# Reading substitutions in a minibinder against a CGGC domain protein

The surface covered by the starting binder was a patch of short helical stretches and neighboring loops, where aromatic rings and prolines lay among polar side chains. It belonged to a CGGC domain-containing protein from Desulfovibrionaceae, and the sequence used may be just one domain of that protein.

Target sequence: MVSIGIIICARYGNCGAGKCFRALRERRGGFARYAAEQSASIVGFASCGGCPGGNVEYVPAEFIKNGATVVHLATGLVVGYPPCPHLSHFKTFIESQYNLPVVVGTHPIPLNYFNAHRKLPFWADSNMAAAAEALLQEAPDVMAAYD

Starting binder, a helical minibinder of 76 residues: GREERKFRRAAKKILDRAQRMVDSGVSAREIFETGDAPFFRLEKRFYYPGPISEEEMTKLLQRFEKLYFKAKKKEQ

Modelled complex:
């Protein structure tokens, strides 16, 4: 059983009207790591609270009360434009303070978003690609389903 | 078409205003980093099929990037 807490970027606050939930159901993006037969559910869903993301430091405690075994940092934190400068801090903080694994990424990057952003210097030159590796391996038709 | 012209006009107004705000010393957070920032509302309307090409959207984002880093540099 995997019980998932999700933290989204407030700049992308609608999470595409539930793209994170659909991505878990479909085992896509950051959720591809969970086999179809593996029981997995979302037990918490929170915003970072806006820049600089103060909610991130305390919402994992509530996720733990709800039985969370992992935190996913949503795709908008990773590939948002500009990328969140606090992503590494959020991951390190949660892992060290709450002893919870943190996975970077939820839903696939939408294809239209990817195509509009992929040539921009932040995308090309940052450590963002390493942090989003699983998301960047998705086939174009999978990404287009998340447009 | 009509939707393309409306999108381009809105984008121009948003970026021209952001330029004036950057030139006046308004912070990058106020202009670009909130979830209600006008550019993010416009970007959220960009879906396949969008009102403009992906290449044209990239050019708008390049202008956004230049303004964002100009504002960040002035804050130092």

The binder's second and third helices met target residues R11, Y81 and P82 in the loops, along with a mostly helical stretch from N112 to F122. Every structure and effect described here came from computational prediction, not measurement. Each trial was compared with the parent, meaning the best design up to that point.

## 1. E to Q at position 65

Within the binder, changing E to Q at position 65 decreased predicted affinity for the target. In the parent, E65 on the third helix hydrogen-bonded to target Y81 and packed against Y81 and P121. The variant could not be placed reliably. Glutamine keeps the length but loses the charge, which suggested that the carboxylate mattered.

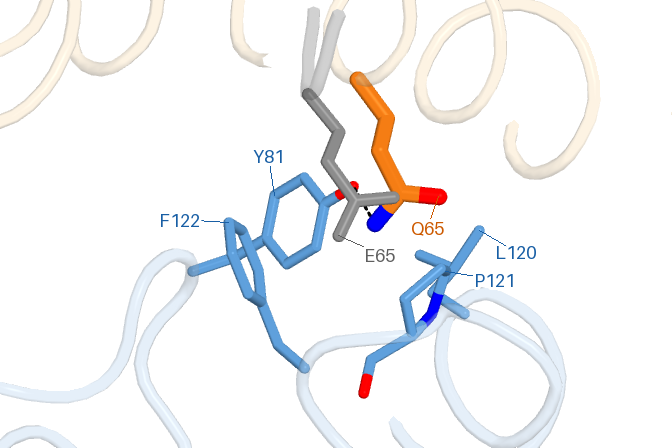
E to Q at position 65 near target Y81, L120, P121 and F122, with the old side chain gray, the new one orange and target residues blue. Only one of the repeated predictions is pictured each time, with dashes for its possible hydrogen bonds; the discussion ignores those that don't recur across predictions.

## 2. E to D at position 65

All told, the variant with E to D at position 65 was predicted to bind more weakly. Its placement was also uncertain. Aspartate keeps the charge but is one carbon shorter, so reaching target Y81 probably required both the length and the acidic tip of glutamate.

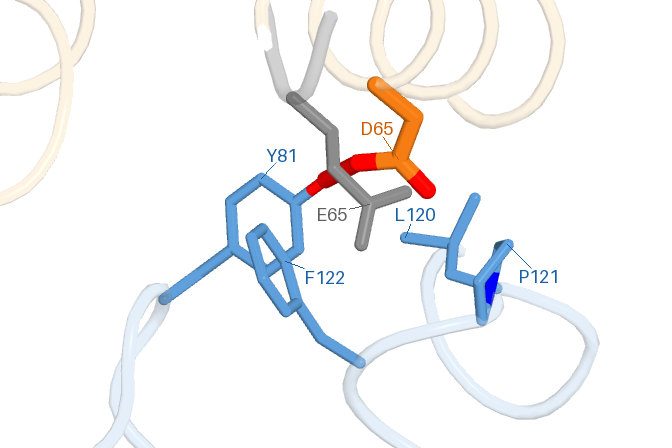
E to D at position 65, beside target Y81, L120, P121 and F122.

## 3. Y to L at position 48

With Y to L at position 48, predicted binding came out about equal to the parent's. Either side chain in this binder loop only grazed target N112, so the ring apparently contributed little in this pose. Binder F46 lost its packing on N112 at no evident cost. The parent was kept.

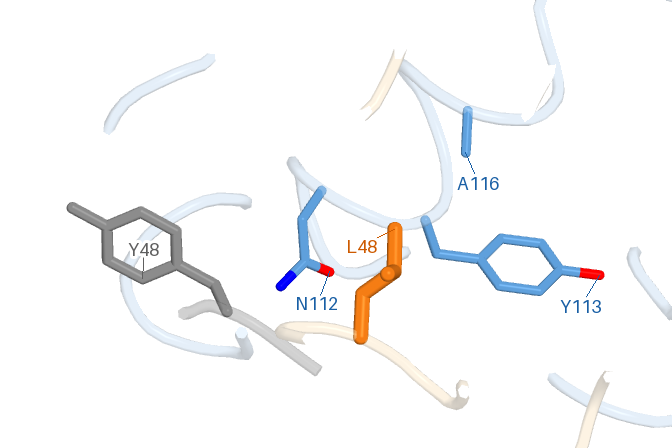
Y to L at position 48 near target N112, Y113 and A116, with the old binder overlaid on the new pose.

## 4. E to D at position 33 and E to F at position 43

Changing E to D at position 33 and E to F at position 43 sharply decreased predicted affinity. Both sat on the second helix, where E33 had only brushed target R11 and C51, while E43 had hydrogen-bonded to target H117. No dependable pose emerged. Phenylalanine cannot make that bond, a plausible cause, though the paired substitutions could not be judged separately.

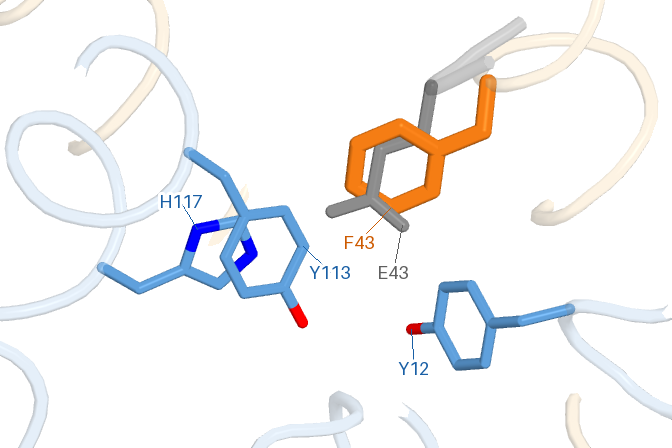
E to F at position 43 near target Y12, Y113 and H117, with the variant overlaid on the parent's pose.

## 5. F to S at position 46

The variant with F to S at position 46 was expected to bind more weakly. F46, on the second helix, had rested against target N112 and A116. Small, polar serine presumably could not cover the same surface or support the binder's own packing, but the modelled complex was too uncertain to tell.

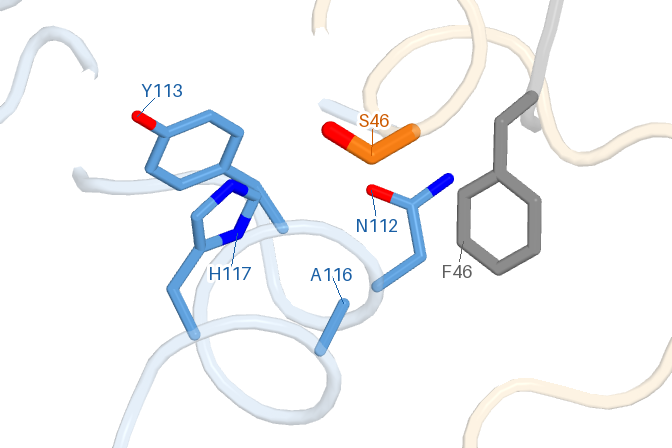
F to S at position 46, beside target N112, Y113, A116 and H117.

## 6. T to A at position 58

With T to A at position 58, computed binding came out weaker than the parent's. T58, on the third helix, had hydrogen-bonded to the backbone of target A116. Alanine has no hydroxyl to offer, and losing that anchor may explain why the variant found no convincing position.

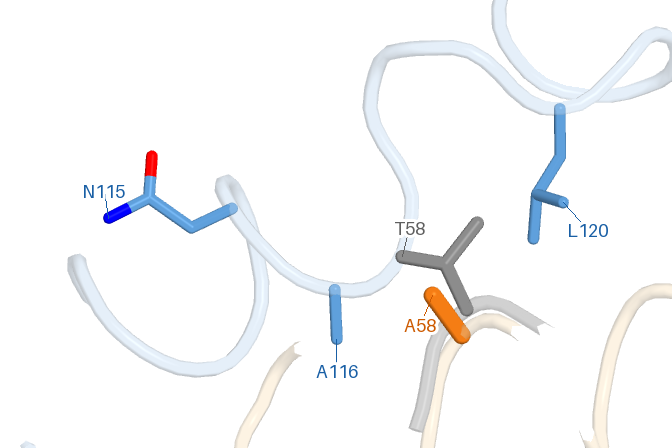
T to A at position 58, beside target N115, A116 and L120.

## 7. L to M at position 61

Changing L to M at position 61 greatly decreased predicted affinity. L61 had nestled from the third helix among target Y81, A116, H117 and L120, and the variant had no reliable pose. Methionine is hydrophobic too, but longer, unbranched and more flexible, so this site seemed to depend on shape as well as greasiness.

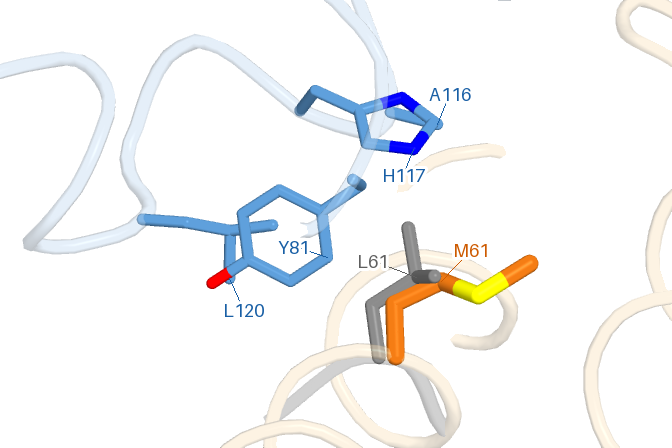
L to M at position 61 among target Y81, A116, H117 and L120, with the variant overlaid on the parent's pose.

## 8. E to R at position 43 and F to A at position 69

The variant with E to R at position 43 and F to A at position 69 was predicted to bind more weakly. Arginine reversed the charge that had faced target H117, while alanine removed a third-helix ring that had packed on target F122. Either could have left the binder's placement unresolved.

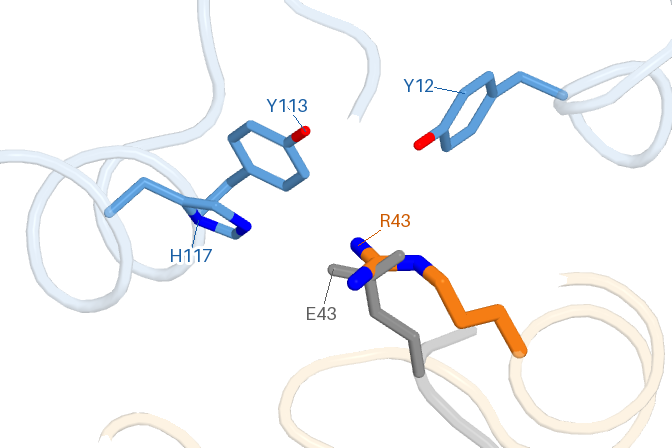
E to R at position 43, beside target Y12, Y113 and H117.

## 9. D to V at position 36 and F to I at position 40

With D to V at position 36 and F to I at position 40, predicted binding came out far stronger than the parent's. On the second helix, D36 had made no lasting target contact and F40 had packed on target R11 and P82. Now V36 and I40 both packed on target Y81, whose ring plausibly suited their branched hydrocarbon side chains. Neither could be credited alone.

The pose also shifted. Binder F32 gained packing on target P82 and F122, and binder Y47 hydrogen-bonded to the backbone of target N112. Meanwhile, binder F46 left target N112, M57 left A116, and E54 lost its hydrogen bond to N115. This variant became the parent.

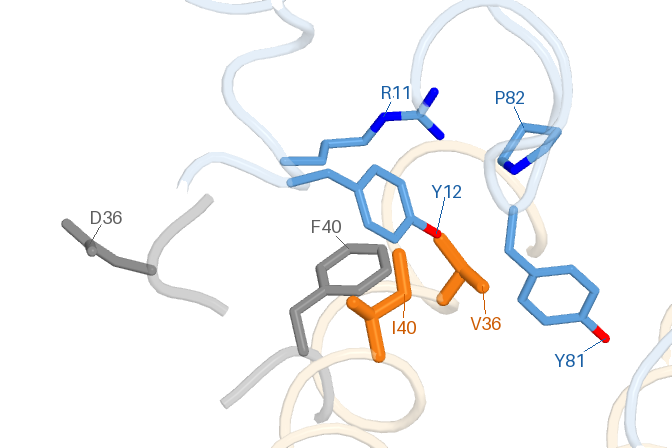
D to V at position 36 and F to I at position 40, beside target R11, Y12, Y81 and P82.

## 10. I to D at position 40 and F to E at position 69

Changing I to D at position 40 and F to E at position 69 steeply decreased predicted affinity. In the new parent, I40 packed on target Y81, and F69 on target P121 and F122. The variant could not be docked with any certainty. Placing carboxylates against these largely nonpolar surfaces was probably costly, though the share of each was unknown.

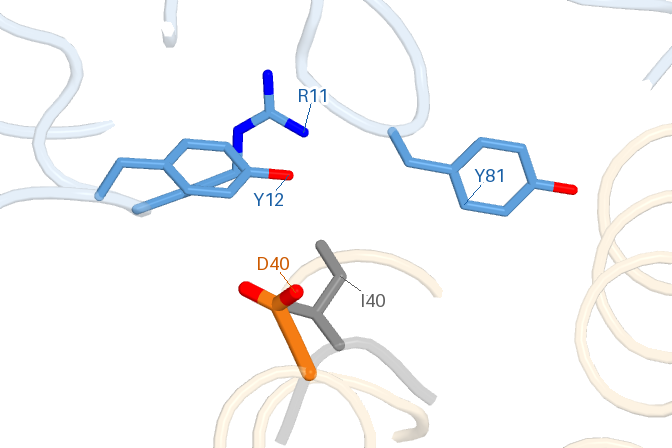
I to D at position 40, beside target R11, Y12 and Y81.

## 11. Y to S at position 48 and F to W at position 69

Overall, the variant with Y to S at position 48 and F to W at position 69 was predicted to bind more weakly. S48 traded packing on target N112 for a hydrogen bond to it, and W69 kept target F122 but lost P121.

Binder E65 picked up P121, but binder E43 stopped packing on target H117, Q62 came off L120, and K44 lost its bond to the R11 backbone. The gains apparently did not repay these scattered losses, which could not be assigned to either substitution.

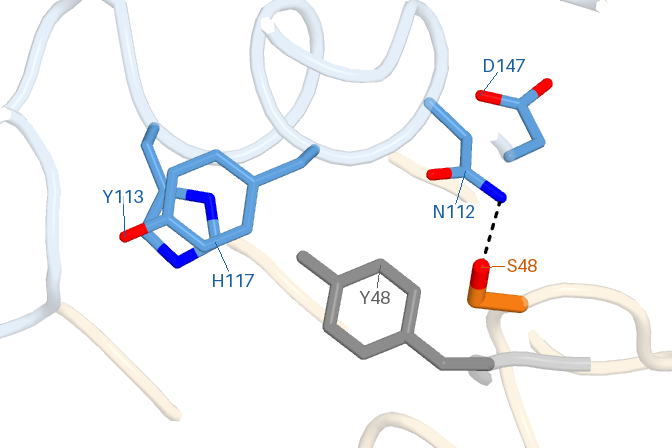
Y to S at position 48, beside target N112, Y113, H117 and D147.

## 12. R to L at position 2

With R to L at position 2, modelled binding came out far weaker than the parent's. R2, at the start of the first helix, had no persistent contact with the target, yet the variant lacked a trustworthy pose. The contacts did not explain this result.

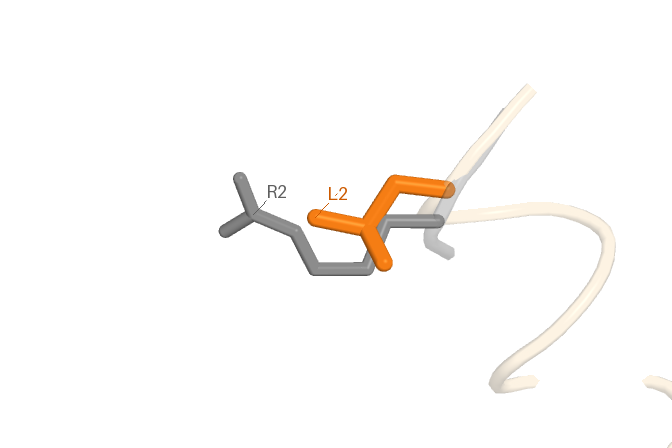
R to L at position 2, with no target residue near enough to be drawn.

## 13. F to V at position 64

Within the binder, changing F to V at position 64 greatly decreased predicted affinity. F64, on the third helix, had packed on target Y81, whereas the shorter valine made no steady contact. Binder V36 also lost Y81 and E43 stopped packing on target H117, although E65 gained target P121. The large ring probably helped hold the whole cluster around Y81 together.

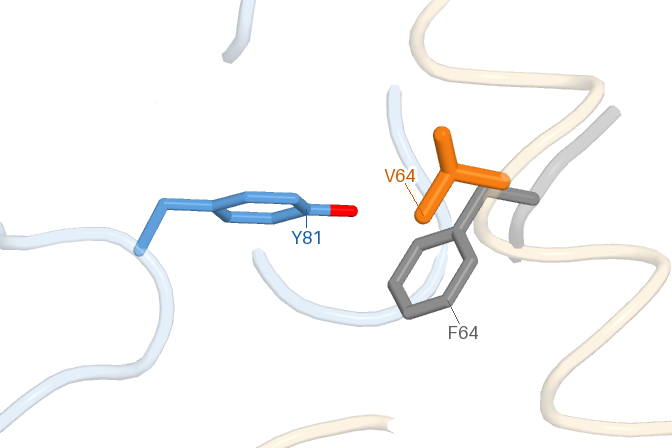
F to V at position 64, beside target Y81.

## 14. E to G at position 43

All told, the variant with E to G at position 43 was expected to bind far more weakly. E43 had both hydrogen-bonded to and packed on target H117, and the variant's pose was indeterminate. This isolated substitution supported a role for the glutamate, consistent with trials 4 and 8, although glycine may also have loosened the helix.

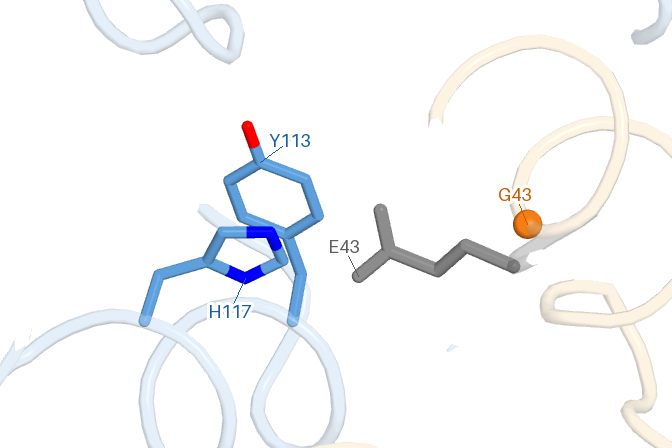
E to G at position 43, beside target Y113 and H117.

## 15. F to Y at position 69

With F to Y at position 69, predicted binding came out stronger than the parent's. F69 had packed on target P121 and F122, while Y69 instead packed on target D125 and hydrogen-bonded to it. Tyrosine adds a hydroxyl to the same ring, and donating a bond to that acidic residue was the likely benefit. This variant became the parent.

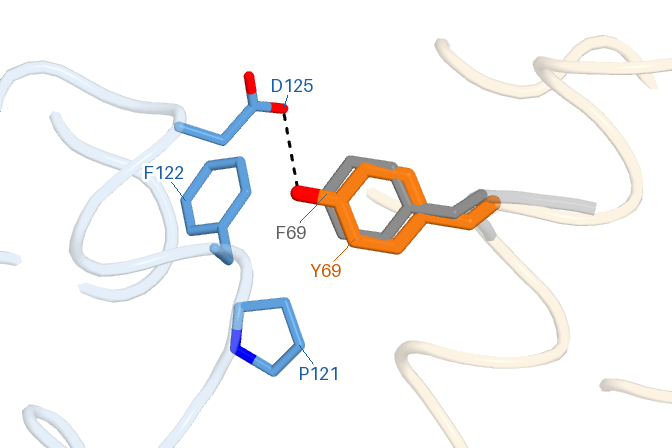
F to Y at position 69, beside target P121, F122 and D125.

## 16. F to W at position 32 and T to E at position 58

Changing F to W at position 32 and T to E at position 58 sharply decreased predicted affinity. F32, on the second helix, had fitted against target Y81, P82 and F122, and T58 had bonded to the target's A116 backbone. No credible pose remained. Tryptophan may have been too bulky, and glutamate lacks threonine's donor hydroxyl, but the trial did not separate these possibilities.

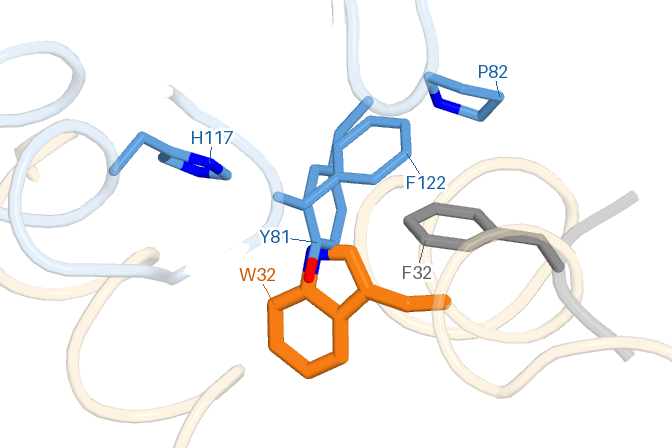
F to W at position 32 near target Y81, P82, H117 and F122, with the variant overlaid on the parent's pose.

## The final design and what the target favors

The best design came from trial 15 and carried D to V at position 36, F to I at position 40 and F to Y at position 69. It had a confidently modelled interface and was predicted to bind far more strongly than the starting binder.

Final binder: GREERKFRRAAKKILDRAQRMVDSGVSAREIFETGVAPFIRLEKRFYYPGPISEEEMTKLLQRFEKLYYKAKKKEQ

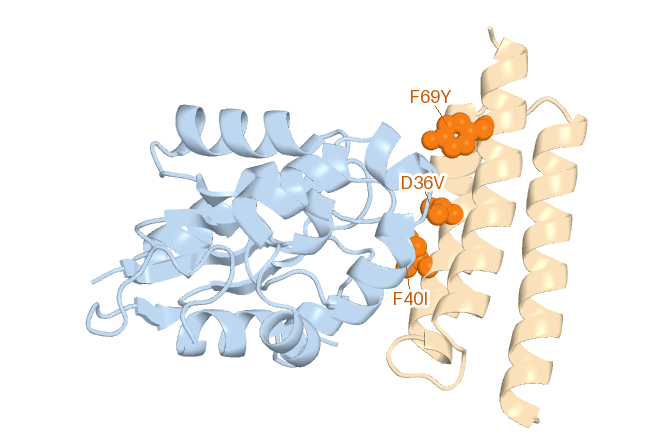
The final complex, with the target pale blue, the binder pale orange and the side chains that differ from the start as orange spheres.

The predictions favored enclosing target Y81 with binder phenylalanines at 32 and 64, valine at 36 and a hydrogen-bonding glutamate at 65. They also favored leucine at 61 against target H117 and L120. Isoleucine at 40, favored together with V36, ended up against target Y12.

Around this packing, the preferred polar groups were binder E43 for target H117, T58 for the A116 backbone and Y69 for D125. Binder K44 and Y47 added bonds to the target backbone, and binder E54 and K72 formed salt bridges with target K119 and D125, respectively, though none of these was tested by substitution.

The predictions argued against shortening or neutralizing binder E65, shrinking F64, swapping L61 for methionine, or stripping the polar groups from E43 and T58. Acids at 40 and 69 were disfavored as a pair, and even the distant R2 did not tolerate leucine. Overall, they favored closely fitted nonpolar side chains around target Y81, bordered by hydrogen-bonding groups of matching reach.